Student: A tyrosine, one of two side by side on a helix, stands out in this site on an Lrp/AsnC family transcriptional regulator.

The target sequence is: MEVQTEMTGTLGKYYGNKIVTALIGIETDVNLVETIGRELAKENNVEDVLIVTGQFDIVLKVRFPDYEEFQRFIVNRLSRMSGIKGSKTMMVLSIKKEMGKNLGA

The starting 80-residue minibinder is: SKELLAELVVHFFFVFGFQIFRNKGLKNVDEFKEFFDESVKEVVAAGSVDAIRELAKEAGIDSKKVDKTLKKFIKHLENQ

Co-folded model of the target and the binder:
Amino acid sequence: MEVQTEMTGTLGKYYGNKIVTALIGIETDVNLVETIGRELAKENNVEDVLIVTGQFDIVLKVRFPDYEEFQRFIVNRLSRMSGIKGSKTMMVLSIKKEMGKNLGA
Amino acid sequence: SKELLAELVVHFFFVFGFQIFRNKGLKNVDEFKEFFDESVKEVVAAGSVDAIRELAKEAGIDSKKVDKTLKKFIKHLENQ
């Protein structure tokens, strides 16, 4: 129990009660980009789904209430989605400007 | 410090979580959390960022990408 409390304490210090904002670059099978994009657009915590050119095929902007919900998204949703060849998460350290109907939080 | 190393492991798992999950053959959220908890213990006990590089190597993650990611995060923490 003491070990779990220590780990929770570290997560709580850094990510606890802290909104997790990230960009996720996704590489997909070429034939599944549209299908994957539509499925990801259904997710409540996915704010943007962009089909792009370059190293990635899809870029997501996501926002989660904490690290655990982000981790569940990676493990339970993203990694189980057929046709995803890889992804890389870019932690958003600060937001200087956020374009959309809501100005950044 | 132990606290810095723990924060670096958390950040490492944040950035590379998908690749870790897939490449380590982890099967569910519970196994992922278990691996995370053991990884924090291992890195803190080793007392060195090199232990994070070993975790990355085991997960098939390029050491240069890990180094760049951690260096940038350390600089961010120093500016807090």
């Amino acid at each position: 129990m003491e070990v779990q409390t220590e780990m929770t304490g570290t997560l709580g210090k850094y990510y606890g009660n802290k909104i997790v904002t990230a960009l996720i670059g996704i590489e997909t099978d070429v034939n599944l980009v549209e299908t994957i994009g539509r499925e990801l657009a259904k997710e409540n915590n996915v704010e943007d789904v962009l089909i792009v050119t370059g190293q990635f095929d899809i870029v997501l902007k996501v926002r989660f209430p904490d690290y655990e919900e982000f981790q569940r998204f990676i493990v339970n949703r993203l990694s189980r989605m057929s046709g995803i060849k890889g992804s890389k998460t870019m932690m958003v350290l600060s937001i200087k400007k956020e374009m959309g109907k809501n100005l950044g939080a | 410090s132990k606290e810095l190393l723990a924060e670096l492991v958390v950040h490492f798992f944040f950035v590379f979580g998908f690749q870790i999950f897939r490449n380590k053959g982890l099967k569910n959220v519970d196994e992922f959390k278990e691996f995370f908890d053991e990884s924090v213990k291992e890195v803190v006990a080793a007392g060195s960022v090199d232990a994070i590089r070993e975790l990355a190597k085991e997960a098939g993650i390029d050491s240069k990408k890990v180094d760049k990611t951690l260096k940038k995060f350390i600089k961010h923490l120093e500016n807090q």

How do they meet?

Tutor: Binder helix 1 lies against the target's helices and strands, from Y14 and Y15 past M91 to L78 and I84, with binder helices 2 and 4 adding contacts. Every structure and binding effect here is computed rather than measured. Each round is compared with the reference, the best design so far.

Student: Is H76Y worth synthesizing for tighter binding?

Tutor: Probably not; predicted binding is unchanged. On binder helix 4, either ring rests against target L93.

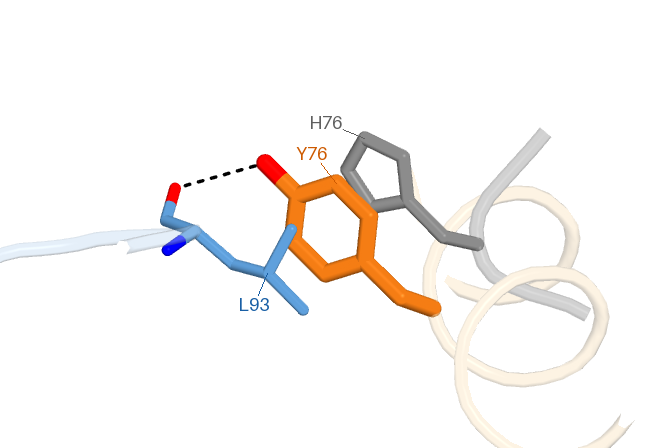
H76Y beside target L93, with the old side chain gray, the new one orange and target residues blue. Here and below, any dashes link polar atoms that lie close in one sampled model; some don't hold up in repeat predictions, and the text doesn't count them.

Student: How do F14D and K33N together change affinity?

Tutor: They are predicted to leave it about the same. On binder helix 1, F14 fills a largely hydrophobic patch of target V20, A22, Y67, F70, T89 and M91. Aspartate covers less of it but hydrogen-bonds to target Y15 and Q71 as the pose shifts. On helix 2, K33N removes a positive charge near target R72. Gains and losses may cancel.

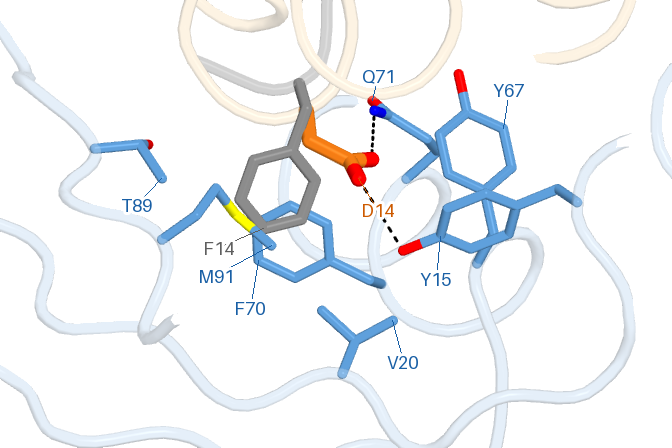
F14D among target Y15, Y67, F70, Q71 and M91.

Student: Does H76A make this a weaker binder?

Tutor: No, modelled binding holds steady. Alanine hardly reaches target L93, which suggests that the histidine's contact there contributes little.

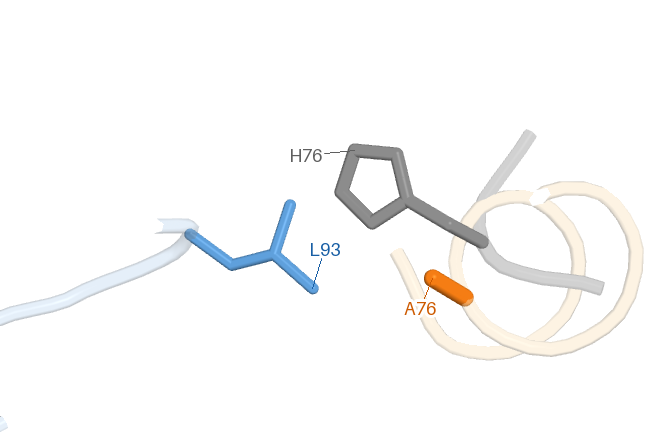
H76A beside target L93.

Student: Is F18M predicted to strengthen or weaken binding?

Tutor: Neither. Methionine on binder helix 1 meets the same target residues as the ring: L78, S79, I84, G86 and S87. A long nonpolar chain seems an adequate substitute in this pocket.

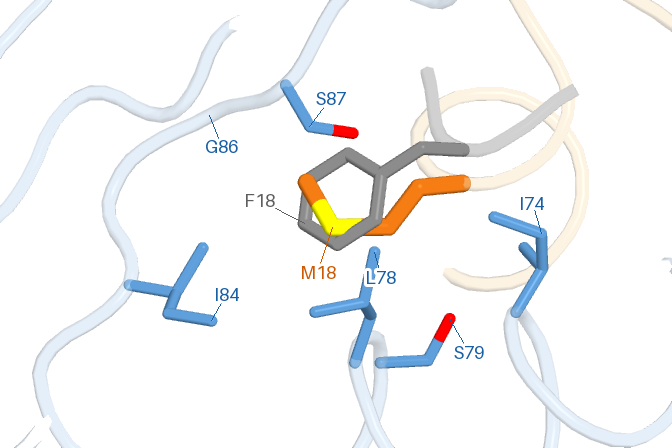
F18M with target L78, S79, I84, G86 and S87.

Student: Would you class binding after R22K as increased, decreased or unchanged?

Tutor: Unchanged, by prediction. The binder's arginine donates a hydrogen bond to the backbone of target I84, while lysine bonds to that of S79, apparently an even trade.

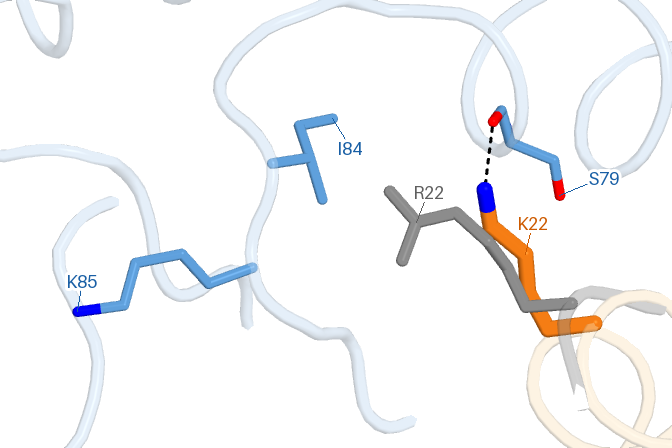
R22K near target S79, I84 and K85.

Student: After F13Y, does the binder hold on more or less avidly?

Tutor: Neither, in the model. Both rings on helix 1 only graze target Y67, and the added hydroxyl finds no steady partner on the target.

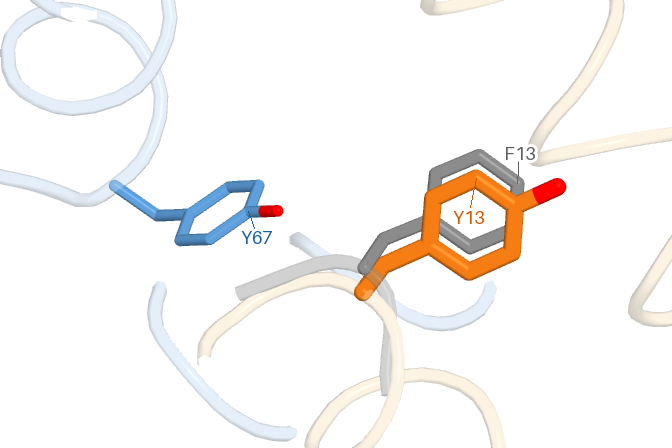
F13Y beside target Y67.

Student: Would F21L be worth making for a tighter grip?

Tutor: Probably not; expected binding is similar, so the start remains the reference. The binder's phenylalanine spans target V75 and S79. Leucine keeps only V75, which may be the contact that matters more.

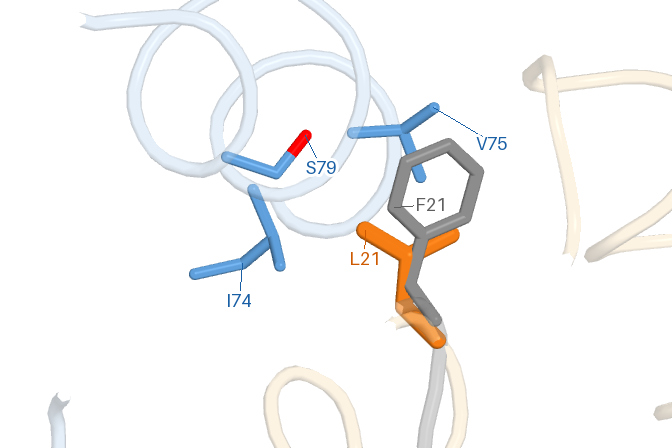
F21L with target I74, V75 and S79.

Student: What does F14M do to affinity?

Tutor: It raises predicted affinity and becomes the reference. Methionine keeps target V20, Y67, F70 and M91 while giving up A22 and T89. The pose shifts, bringing binder V15 against target M91 and easing binder K33 away from target R72. A flexible hydrophobic chain may let the helix settle better than a rigid ring does.

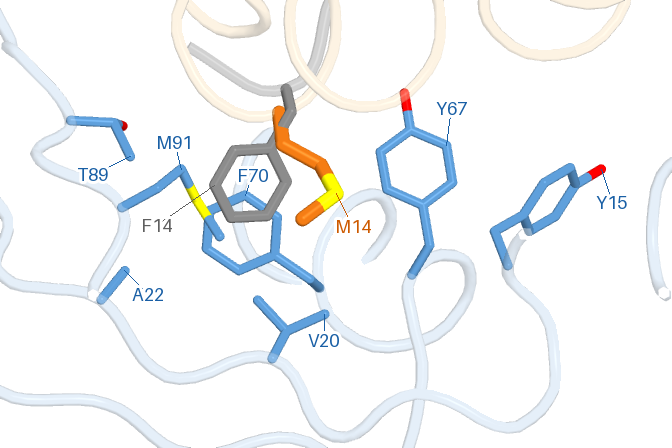
F14M among target V20, A22, Y67, F70, T89 and M91.

Student: Does K33G weaken the binder?

Tutor: No, computed binding stays level. In this pose the binder's lysine only brushes target T8 and E68, and glycine scarcely meets M7, so there seems little to lose.

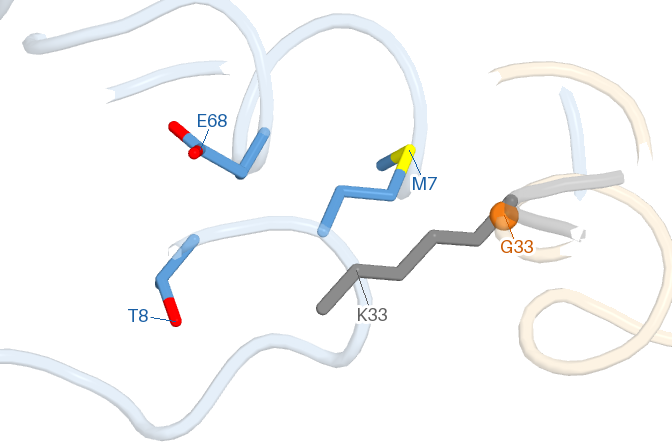
K33G near target M7, T8 and E68.

Student: Should E7I with F36R strengthen or weaken binding?

Tutor: The pair is predicted to strengthen it, and both carry forward. On binder helix 1, E7I trades a salt bridge with target K18 for nonpolar contact with the rings of Y14 and Y15. On helix 2, F36R leaves target Y15 and Y67 for a salt bridge with E68 and a hydrogen bond to Q71. Each suits its new neighbors, but their contributions cannot be separated.

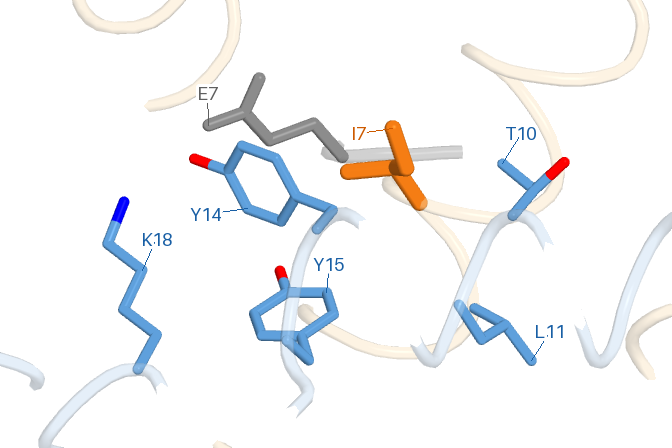
E7I with target Y14, Y15 and K18.

Student: How would you classify the effect of V10H with F73Y?

Tutor: Predicted binding is decreased. Histidine keeps the valine's contacts with target L11, Y15 and Y67, adding a hydrogen bond to Y67. On binder helix 4, F73Y keeps target L93 but moves from Y14 to a hydrogen bond with Y15. Meanwhile binder I7 loses target Y15, and binder V15 loses M91. The new bonds may not repay that lost packing, though either change could be responsible.

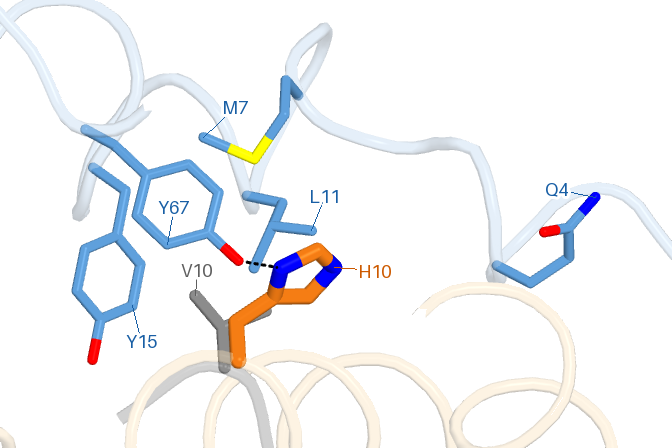
V10H among target L11, Y15 and Y67.

Student: With F18L, is binding more or less avid?

Tutor: Far less avid, the model says. Leucine touches target I74 and S79 but loses L78, I84, G86 and S87. Hydrogen bonds from binder Q19 and R22 to the target backbone at S87 and S79 also disappear. Since methionine is tolerated in an earlier reference, this pocket probably needs reach as well as hydrophobicity.

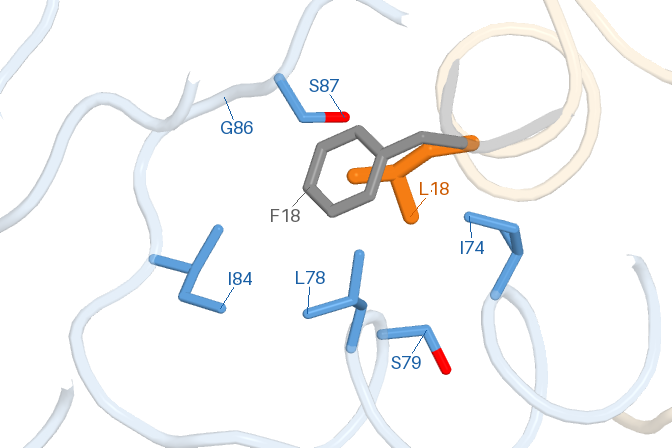
F18L with target I74, L78, S79, I84, G86 and S87.

Student: Is G17F with V44N worth synthesizing for higher affinity?

Tutor: No, it is predicted to bind far worse. In the reference, binder G17 lies just within reach of target I74, and binder V44 rests on target M7. The variant cannot be placed reliably, so its contacts offer no explanation. A bulky ring might crowd the interface, or asparagine might spoil a nonpolar contact.

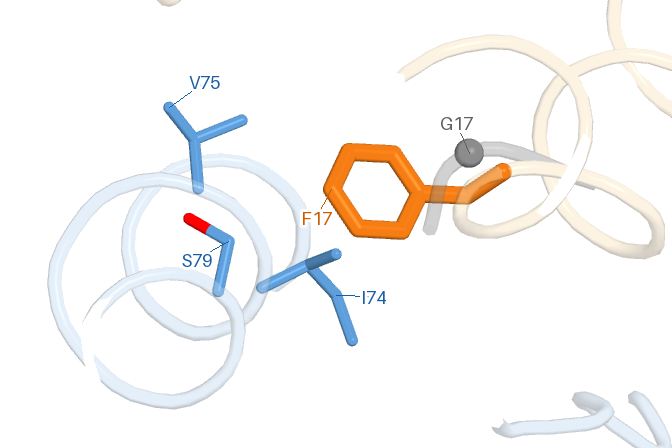
G17F near target I74, V75 and S79.

Student: How does E3S with M14V affect affinity?

Tutor: It lowers expected affinity. Binder E3 leans on target T10, which serine only skims. Valine retains target Y67 and F70 but loses the methionine's contacts with Y15, V20 and M91. A short, branched side chain plausibly underfills the patch, although this round does not isolate it.

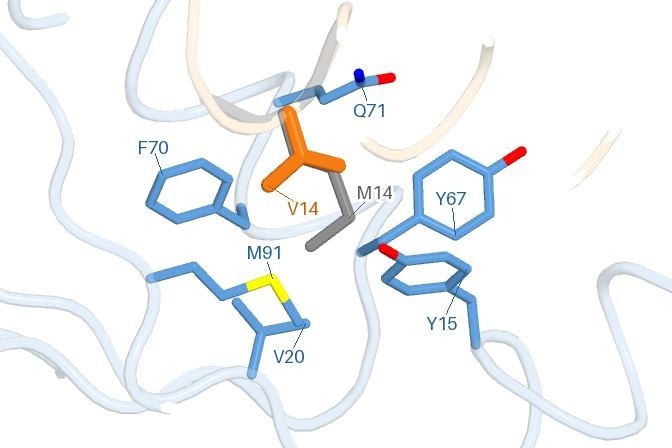
M14V among target Y15, V20, Y67, F70 and M91.

Student: Does K65E make the binder weaker?

Tutor: No, stronger by prediction, and it becomes the reference. The lysine on binder helix 4 sits near target K88, positive beside positive. Glutamate forms a salt bridge instead, presumably turning repulsion into attraction.

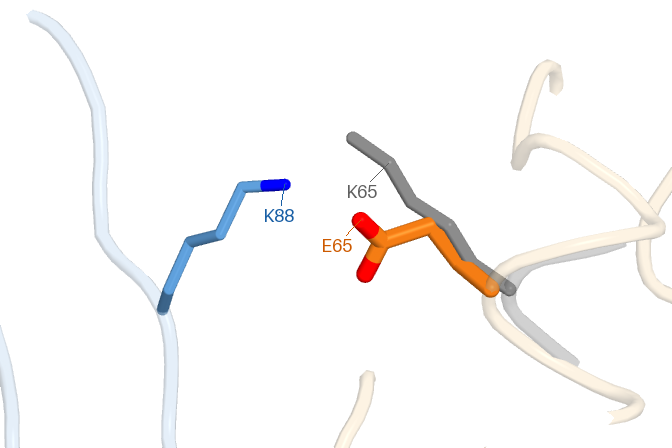
K65E beside target K88.

Student: Are F21Y and F73L together expected to strengthen or weaken binding?

Tutor: Neither; predicted binding stays about the same. Binder Y21 keeps target V75 and S79 and adds a hydrogen bond to R80. Binder F73 lies against target Y15 and L93, whereas leucine makes only glancing contact with Y14 and L93. The effects could offset each other, or both be small.

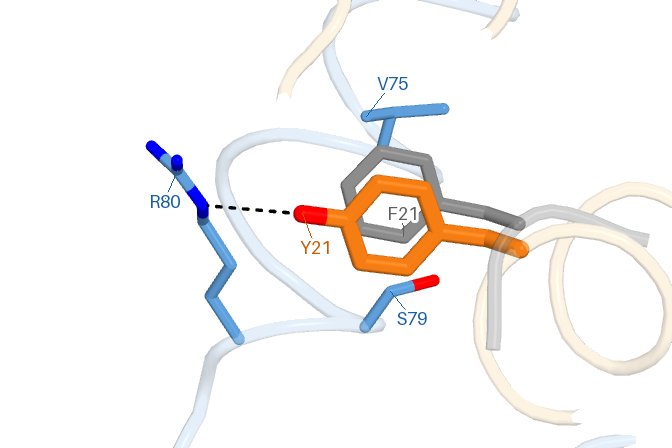
F21Y with target V75, S79 and R80.

Student: Is binding increased, decreased or unchanged by M14E?

Tutor: Decreased, as modelled. Glutamate keeps target Y67 and M91 but loses Y15, V20, F70 and Q71. It probably pays for bringing a charge into a nonpolar patch without the hydrogen bonds that aspartate makes in the earlier pair. That pair is also compared with phenylalanine, an easier standard than methionine.

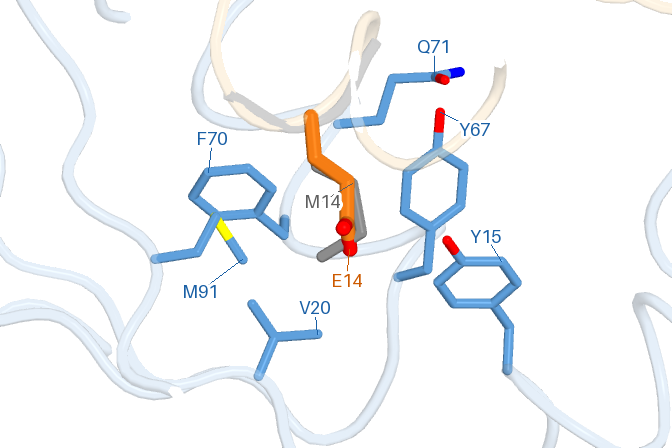
M14E among target Y15, V20, Y67, F70, Q71 and M91.

Student: After F73K, does the binder bind more or less avidly?

Tutor: More avidly, according to the prediction, so the change is kept. Lysine gives up the ring's contacts with target Y15 and L93 to lie along target Y14 and hydrogen-bond to it. Binder I7 and H11 also gain backbone hydrogen bonds to target Y15. Lysine's carbon chain and polar tip may suit a tyrosine's ring and hydroxyl.

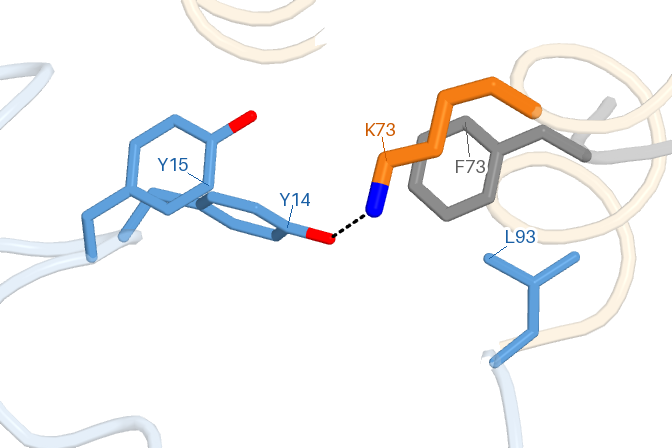
F73K with target Y14, Y15 and L93.

Student: Which design ranks highest overall?

Tutor: The one carrying E7I, F14M, F36R, K65E and F73K. It is predicted to bind far better than the start, with a confidently modelled interface.

Its sequence is: SKELLAILVVHFFMVFGFQIFRNKGLKNVDEFKEFRDESVKEVVAAGSVDAIRELAKEAGIDSKEVDKTLKKKIKHLENQ

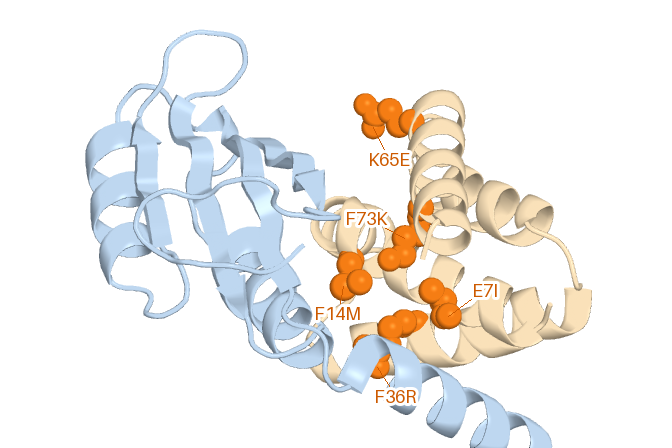
The whole final complex, with the target pale blue, the binder pale orange and side chains that differ from the start as orange spheres.

Student: What does this target want from a binder?

Tutor: The predictions favor a hydrophobic face on binder helix 1 with enough reach: methionine at 14 against target Y67, F70 and M91, and phenylalanine or methionine at 18 in the pocket by target L78 and I84. Around that core, they favor glutamate at binder 65 opposite target K88 and lysine at binder 73 along target Y14. Isoleucine at 7 on the target's twin tyrosines and arginine at 36 facing target E68 are favored as a pair. Binder positions 13, 21, 22, 33 and 76 tolerate the substitutions tried.

They disfavor leucine at binder 18, glutamate in place of M14, and a positive charge beside target K88. On the less certain evidence of paired changes, they also argue against valine at 14, histidine at 10 with tyrosine at 73, and a bulky ring at 17 with a polar side chain at 44.